Editing a nanobody against fungal nuclear transport factor 2

The target was nuclear transport factor 2 from a Candida/Metschnikowiaceae yeast, a protein known for carrying Ran into the nucleus. The site was a largely helical surface bordered by strands and loops. All structures and outcomes described here were computed, so they are plausible predictions that no experiment has verified.

Target sequence: MSVDFNTVATEFCNFYYQQFDNDRSQLGNLYREQSMLTFETSQLQGSKDIVEKLAGLPFAKVAHRISTLDAQPASPQGDILVMVTGELLIDEEQNAQRYSQVFHLIPDGSSYYVFNDIFRLNYS

Starting nanobody sequence: EVQLQASGGGLVQAGGSLRLSCAASRSLSDIKGMGWYRQAPGKQRELVASIYSEHFIFYPDSVKGRFAISRDNAENTVYLQMNSLKPEDTAVYYCNTRDRDDRNFWGQGTQVTVSS

Here is the predicted structure of the unmutated complex.
């Protein structure tokens, strides 16, 4: 198996953020019952609780813009660690908020799922 | 700039199938992903399939299991296979792509009409 983890990570992030920004209530298929999300101070486990958190965030519109993306193999098993820094435009706000996010992607058939997801707004 | 040519629409009876094609004027390697949207009269345009790679494909529940998106990089073409069509699938279908700068490009659309 000769998978380019940089290519997969780039494709995943473009896919994830497009789906997130379009309809984050539909993200459930990207997570599993063992998946964990840390969103700021909240820690959640399982696809249902993770999607409920994301769908319940207090904004109607969001746009992610990636500034940097780094990827490495997370283990010899083909999973991928992805580090993103970027900007969020929320609703009609003029100023973007900066964020960092880490994804841990595990192969699942012909695709990947998110096993770990850590999101942090960057405060100076 | 990317120009998109959508084709393959038509009239079909409920339960039938159609295959839509969307040919891009430039290499698919210059884009992030491609999708198919549809818009019925008086309704908002909705996403029905997207493909970012063979690893990352999305379908909403309304078409999951009935529609299949694929792409052919050698032909710069994306396909939407639509099976088990229902009258509710009647709409103009548009293909869309985003380039590496997140600019959206839309095809002109192709009419799909599903009769009962």
């Amino acid at each position: 198996m000769s998978v380019d983890f940089n290519t997969v990570a780039t494709e995943f992030c473009n896919f994830y953020y497009q789906q997130f920004d379009n309809d984050r209530s539909q993200l459930g298929n990207l997570y599993r019952e063992q998946s964990m999300l840390t969103f700021e101070t909240s820690q959640l486990q399982g696809s249902k609780d993770i999607v409920e958190k994301l769908a319940g965030l207090p904004f109607a519109k969001v746009a992610h813009r990636i500034s940097t993306l780094d990827a490495q193999p997370a283990s010899p098993q083909g999973d991928i660690l992805v580090m993103v820094t970027g900007e969020l435009l929320i609703d009609e706000e003029q100023n973007a908020q900066r964020y960092s996010q880490v994804f841990h992607l595990i192969p699942d058939g012909s695709s990947y799922y998110v096993f770990n997801d850590i999101f942090r707004l960057n405060y100076s | 700039e990317v120009q998109l040519q959508a084709s393959g629409g038509g009239l079909v009876q409920a339960g039938g199938s159609l295959r839509l094609s969307c040919a891009a004027s430039r290499s698919l390697s210059d884009i992030k992903g491609m999708g198919w949207y549809r818009q019925a009269p008086g309704k908002q345009r909705e996403l029905v399939a997207s493909i970012y790679s063979e690893h990352f494909i999305f379908y909403p529940d309304s078409v999951k299991g009935r529609f299949a998106i694929s792409r052919d990089n050698a032909e710069n073409t994306v396909y939407l296979q639509m099976n088990s069509l229902k009258p509710e699938d009647t709409a103009v279908y548009y293909c869309n792509t985003r380039d590496r700068d997140d600019r959206n490009f839309w095809g002109q659309g192709t009419q799909v009409t599903v009769s009962s």

Residues were numbered sequentially along each chain, without an antibody numbering scheme, and every edit was on the binder. At the start, the binder's CDR2 loop (Y52, S53, H55, F56 and F58) made most of the contacts, around target E11, F15 and Y112. Binder K32 in CDR1 touched target N14, and binder R98 in CDR3 reached target Q18. Each mutant was made from, and compared with, the current lead, initially this starting design.

Y52->G/F56->N on the binder lowered predicted binding relative to the current lead. Binder Y52 had rested against target N14, F15 and Q18, and F56 against target V8, E11, F12, F15 and Y112. The mutant could not be placed reliably, perhaps because losing both rings removed too much nonpolar surface.

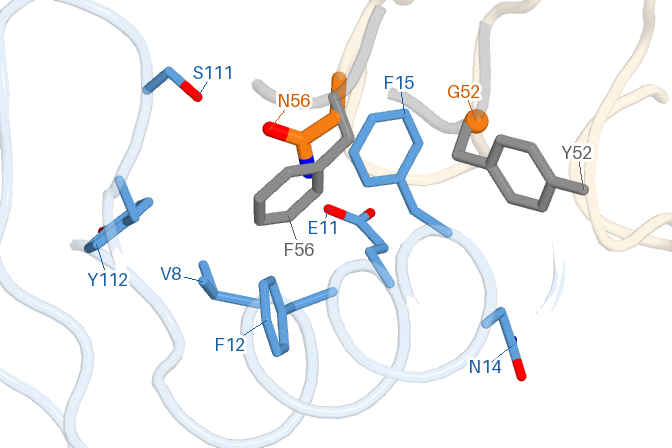
Y52->G/F56->N overlaid on the lead's pose near target E11 and F15, with old side chains gray, new ones orange and target residues blue. Only one of the repeated predictions is pictured each time, with dashes for its possible hydrogen bonds; some don't hold up in repeat predictions, and the text doesn't count them.

The H55->L variant showed much poorer predicted binding. Binder H55 had touched target Y112 and hydrogen-bonded to the backbone of target S110, while its own backbone bonded to target S111. Leucine's position was uncertain, but its side chain cannot form hydrogen bonds, which may explain the loss.

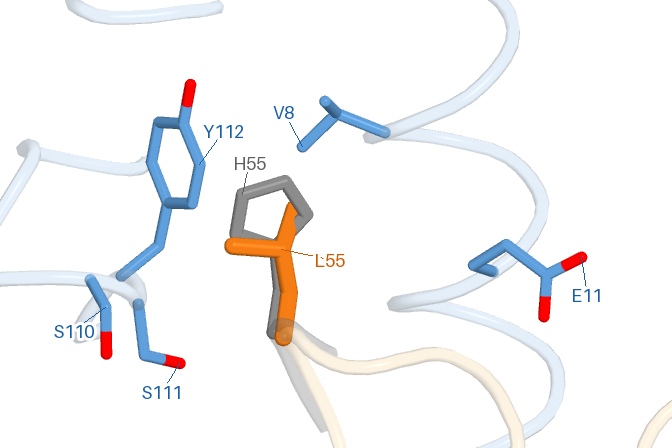
H55->L beside target S110, S111 and Y112.

Our calculations indicated that K32->R/F56->W strongly disfavored complex formation. Binder K32 had touched target N14, and F56 had lain among mostly nonpolar target residues. Both edits added bulk, so crowding was plausible, although no dependable structure emerged to show it.

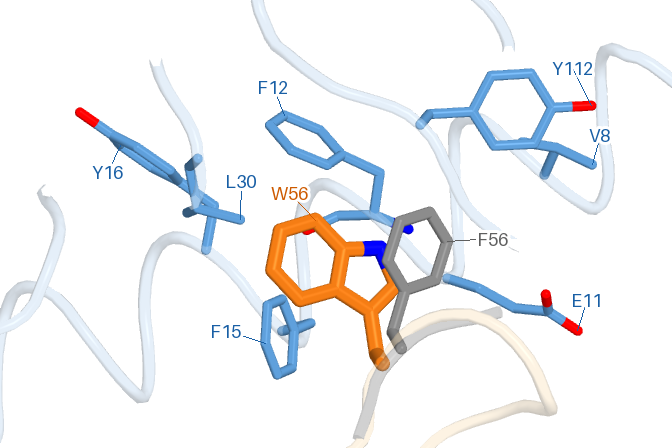
F56->W overlaid on the lead's pose near target V8, F12 and F15.

Let's talk about Y52->T/S53->N/R98->L. It was predicted to hurt binding badly. Binder S53 had hydrogen-bonded to target E11, and R98 to target Q18. The mutant, whose placement was unresolved, altered both donors and removed a ring beside target F15, so no single edit could be blamed.

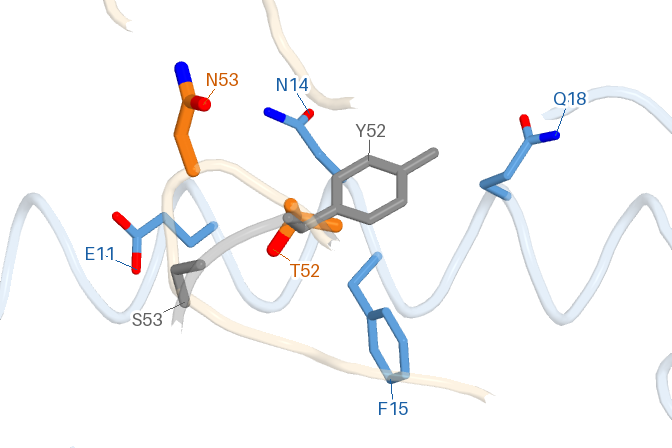
Y52->T/S53->N overlaid on the lead's pose near target E11, F15 and Q18.

With E54->P/F58->M/R98->K, predicted binding went down. Binder E54 had only grazed target S110, whereas F58 had met target F15, Q19 and Q26. The new contacts were unclear. Proline may have strained the loop, methionine lacks a flat ring, and lysine may have reached target Q18 less well.

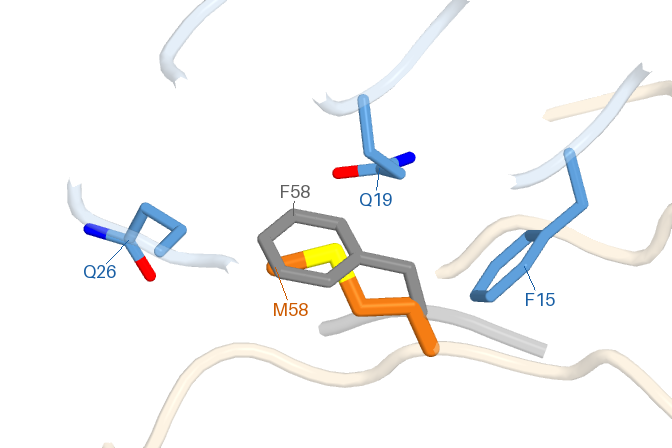
F58->M beside target F15, Q19 and Q26.

The Y52->L/S53->N variant showed far weaker computed binding and no trustworthy arrangement on the target. Leucine kept nonpolar character near target F15 but changed its shape, while asparagine may have been too large to reproduce serine's hydrogen bond to target E11.

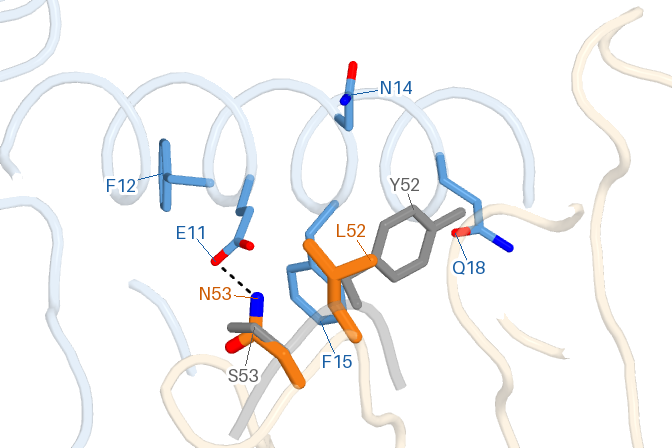
Y52->L/S53->N beside target E11, N14, F15 and Q18.

According to the calculations, Y52->T/R98->S greatly disfavored the complex. Both original binder residues had touched target Q18. The model could not settle where the shorter replacements sat, and they may simply have left that part of the helix uncovered.

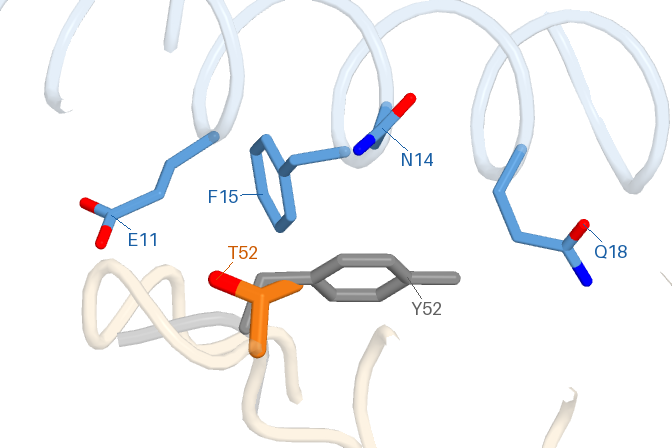
Y52->T overlaid on the lead's pose near target N14, F15 and Q18.

Consider F56->R, which was expected to weaken binding sharply. Although its structure was uncertain, this lone edit tied the loss to one position. Phenylalanine had lain against target V8, F12, F15 and Y112, where burying a charge would probably be costly, even with target E11 nearby.

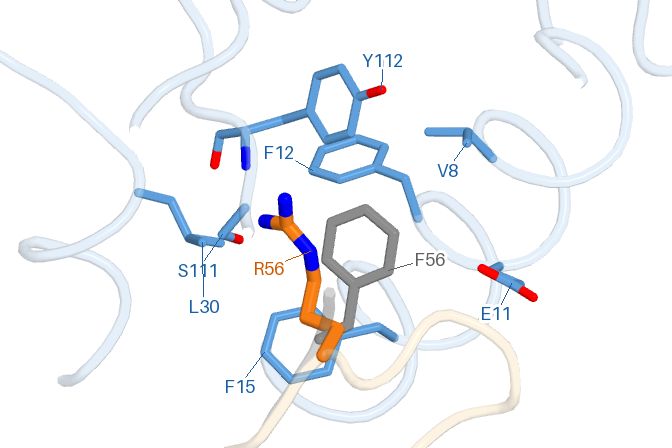
F56->R overlaid on the lead's pose near target V8, E11, F12 and F15.

F58->V on the binder sent predicted binding far down, leaving no credible docked structure. Valine is nonpolar but short, and probably could not span target F15, Q19 and Q26 as the ring had. Hydrophobicity alone did not appear sufficient here.

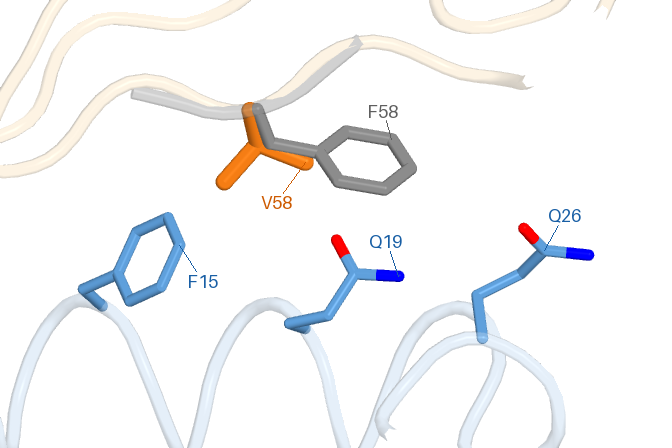
F58->V overlaid on the lead's pose near target F15, Q19 and Q26.

The F56->E/F58->S/R98->Y variant showed much worse modelled binding, and its contacts could not be assigned. It removed both binder phenylalanines flanking target F15 and introduced an acid where it might repel target E11. With those changes present, the result said little about tyrosine facing target Q18.

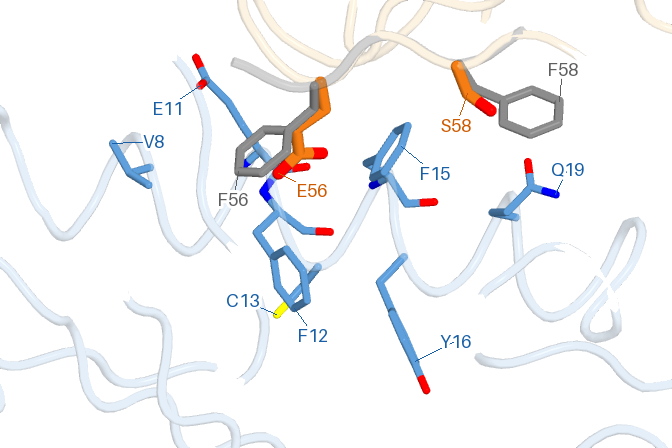
F56->E/F58->S overlaid on the lead's pose near target E11, F12, F15 and Q19.

Our calculations indicated that S53->T strongly opposed complex formation. Threonine retains the hydroxyl that serine had offered target E11 and adds only a methyl group. No reliable structure explained the loss, but the position may have had little room to spare.

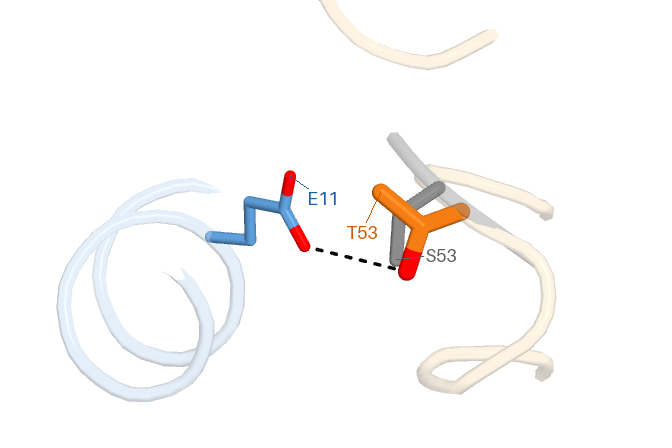
S53->T beside target E11.

Next came Y52->S/S53->E, which was predicted to hurt binding greatly. Its placement was doubtful. Serine offered little surface to target F15, and glutamate replaced a hydrogen-bond donor with a negative charge beside target E11, a likely source of repulsion.

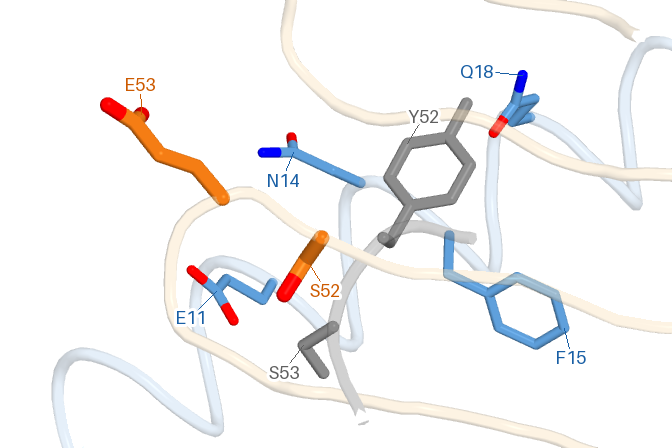
Y52->S/S53->E beside target E11, N14, F15 and Q18.

With F56->I/I57->V, predicted binding fell steeply and the complex was poorly defined. Binder I57 had only brushed target F15, whereas F56 had made extensive contact. Branched isoleucine may have fitted the ring's space badly, though the two edits were not separated.

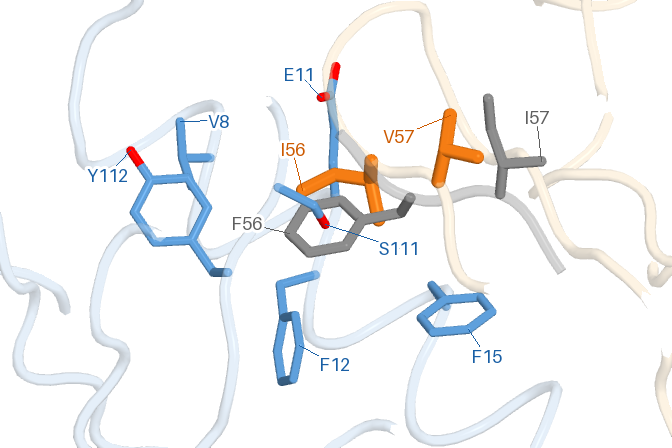
F56->I/I57->V overlaid on the lead's pose near target F12, F15 and Y112.

The S50->T variant showed better predicted binding. Serine had made no consistent target contact, whereas threonine touched target F15, plausibly through its added methyl group. The binder also shifted: in its framework, L47 met target F15 and Y37 hydrogen-bonded to target Q19. Binder Y52 gained contact with target E11 and lay less closely against target Q18. Binder S53 lost its snug contact with target E11, and H55 its hydrogen bond to target S110. The benefit may therefore have come from the whole rearrangement. This mutant became the current lead.

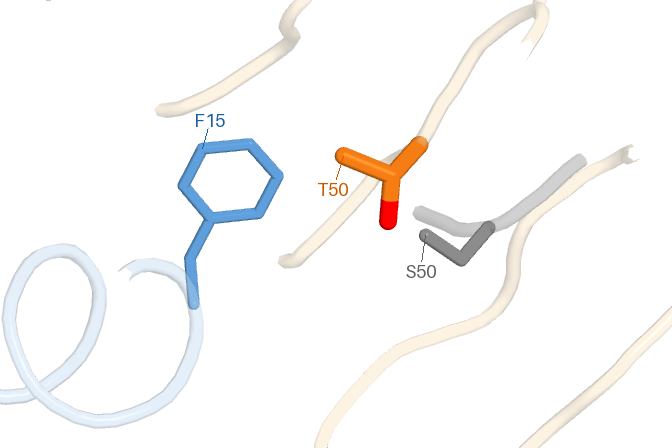
S50->T beside target F15.

The calculations indicated that Y52->M/R98->I/N104->D favored complex formation. Binder Y52 had by then touched target E11, N14 and F15 and hydrogen-bonded to target Q18. Methionine kept the E11 and F15 contacts, suggesting that a flexible nonpolar chain could serve here. Binder I98 touched target Q18 as arginine had, and D104, like asparagine, only skimmed it. Binder N96 lost its hydrogen bond to that residue. These contacts did not explain the gain, and all three edits entered the current lead together.

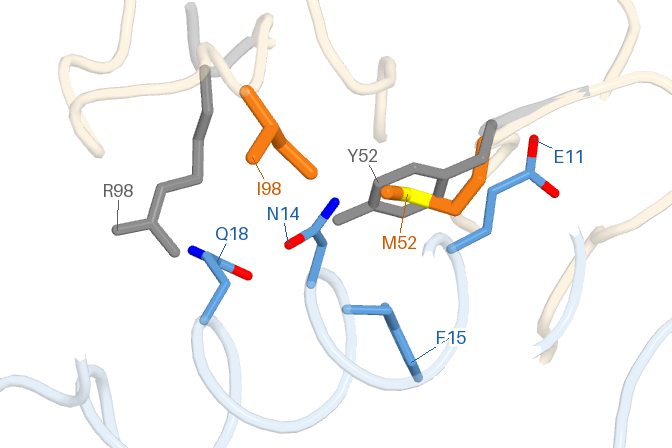
Y52->M/R98->I beside target E11, N14, F15 and Q18.

Let's talk about I31->F/I98->Y. It was predicted to help binding. Binder position 31 made no lasting target contact before or after. Tyrosine kept position 98 against target Q18, and binder D104 gained a hydrogen bond to that glutamine. A ring beside the amide and an acid accepting its hydrogen bond may have suited it, but neither edit was tested alone. Both were carried into the current lead.

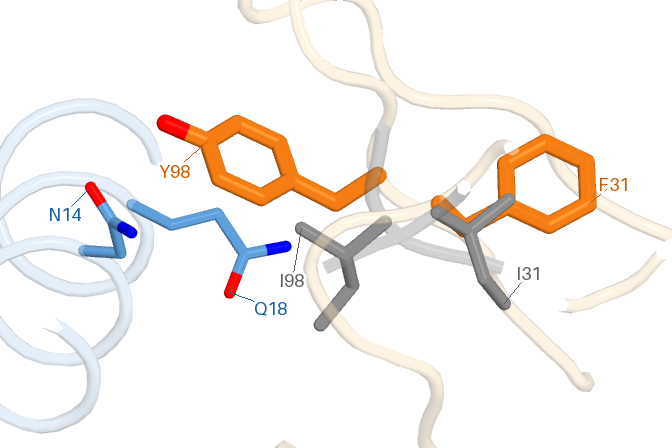
I31->F/I98->Y with target N14 and Q18.

K32->N/T50->R/I57->S on the binder greatly reduced predicted binding, with no convincing placement. In the current lead, K32 touched target N14, T50 touched target F15, and the I57 backbone hydrogen-bonded to target S110. Serine could in principle keep those backbone bonds, so a bulky charge beside target F15 was a plausible, though unproven, cause.

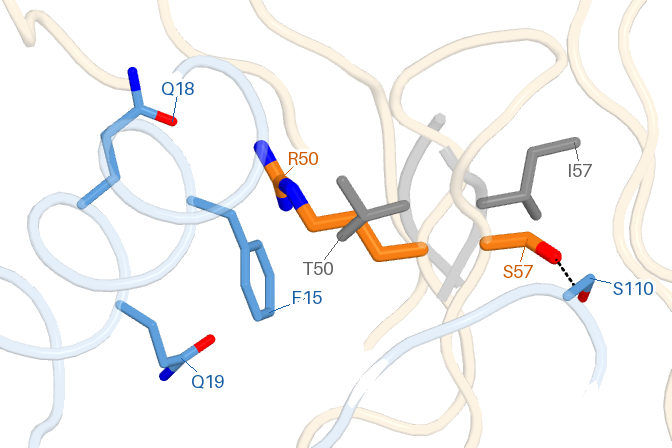
T50->R/I57->S near target F15, Q18, Q19 and S110.

The G33->P/T50->S/M52->Y variant showed far poorer computed binding and an uncertain geometry. It undid two adopted edits, giving up the threonine against target F15 and the methionine, which now touched target E11, N14 and F15. Binder G33 had no stable target contact, but proline could have distorted CDR1.

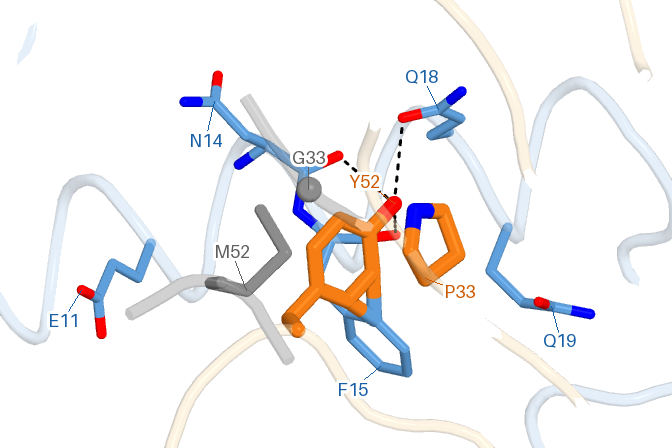
G33->P/M52->Y near target E11, N14, F15 and Q18.

Our calculations indicated that I57->L/Y98->D disfavored complex formation. Binder L57 preserved the backbone hydrogen bonds to target S110, and binder F56 gained contact with target S111. Binder D98 still touched target Q18, but D104 lost its hydrogen bond there. Repulsion between the two aspartates, or loss of the ring, may have been responsible. The current lead was retained.

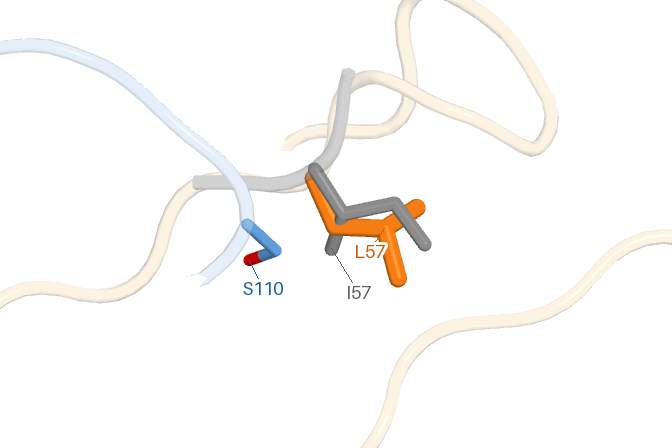
I57->L beside target S110.

The best design overall carried I31->F/S50->T/Y52->M/R98->Y/N104->D relative to the start. Its predicted binding was far better, and its interface was modelled with confidence.

Final nanobody sequence: EVQLQASGGGLVQAGGSLRLSCAASRSLSDFKGMGWYRQAPGKQRELVATIMSEHFIFYPDSVKGRFAISRDNAENTVYLQMNSLKPEDTAVYYCNTYDRDDRDFWGQGTQVTVSS

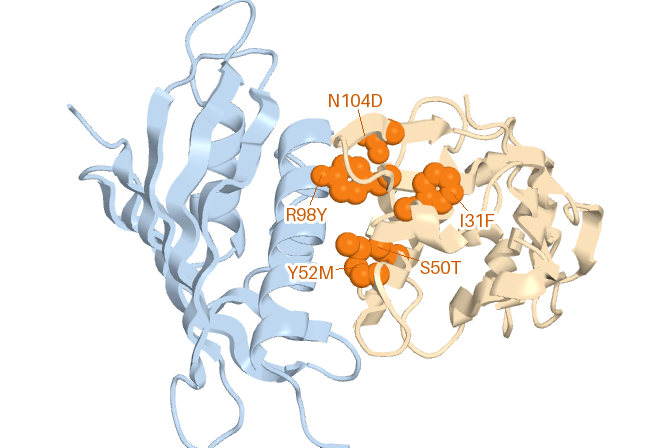
The final complex, with the target pale blue, the binder pale orange and side chains differing from the start as orange spheres.

The predictions favored a binder that surrounded target F15 with nonpolar surface, supplied by L47, T50, M52, F56 and F58. Phenylalanine was preferred at binder 56, which also met target E11 and F12, and at 58, which finally reached target N29, L30 and S111. Every mutant replacing either one fared worse. Threonine at binder 50 was the only edit shown to improve the prediction by itself, while methionine at 52 was favored as part of a group.

Around this center, the predictions favored well-fitted polar partners. Binder S53 offered a small hydroxyl to target E11, the I57 backbone bonded to target S110, and Y98 lay against target Q18 while N96 and D104 hydrogen-bonded to it. Binder K32 stayed against target N14. The framework contributed too: Y37 bonded to target Q19, the R45 and D61 backbones bonded to target Q26 and N29, and K64 formed a salt bridge with target D108, despite lying near the like-charged target R32.

The predictions argued against a charge at binder 56, a short side chain at 58, anything larger than serine at 53 and, at least in the starting pose, leucine at 55. Arginine at binder 50 and aspartate at 98 also looked best avoided, though both were seen only alongside other edits.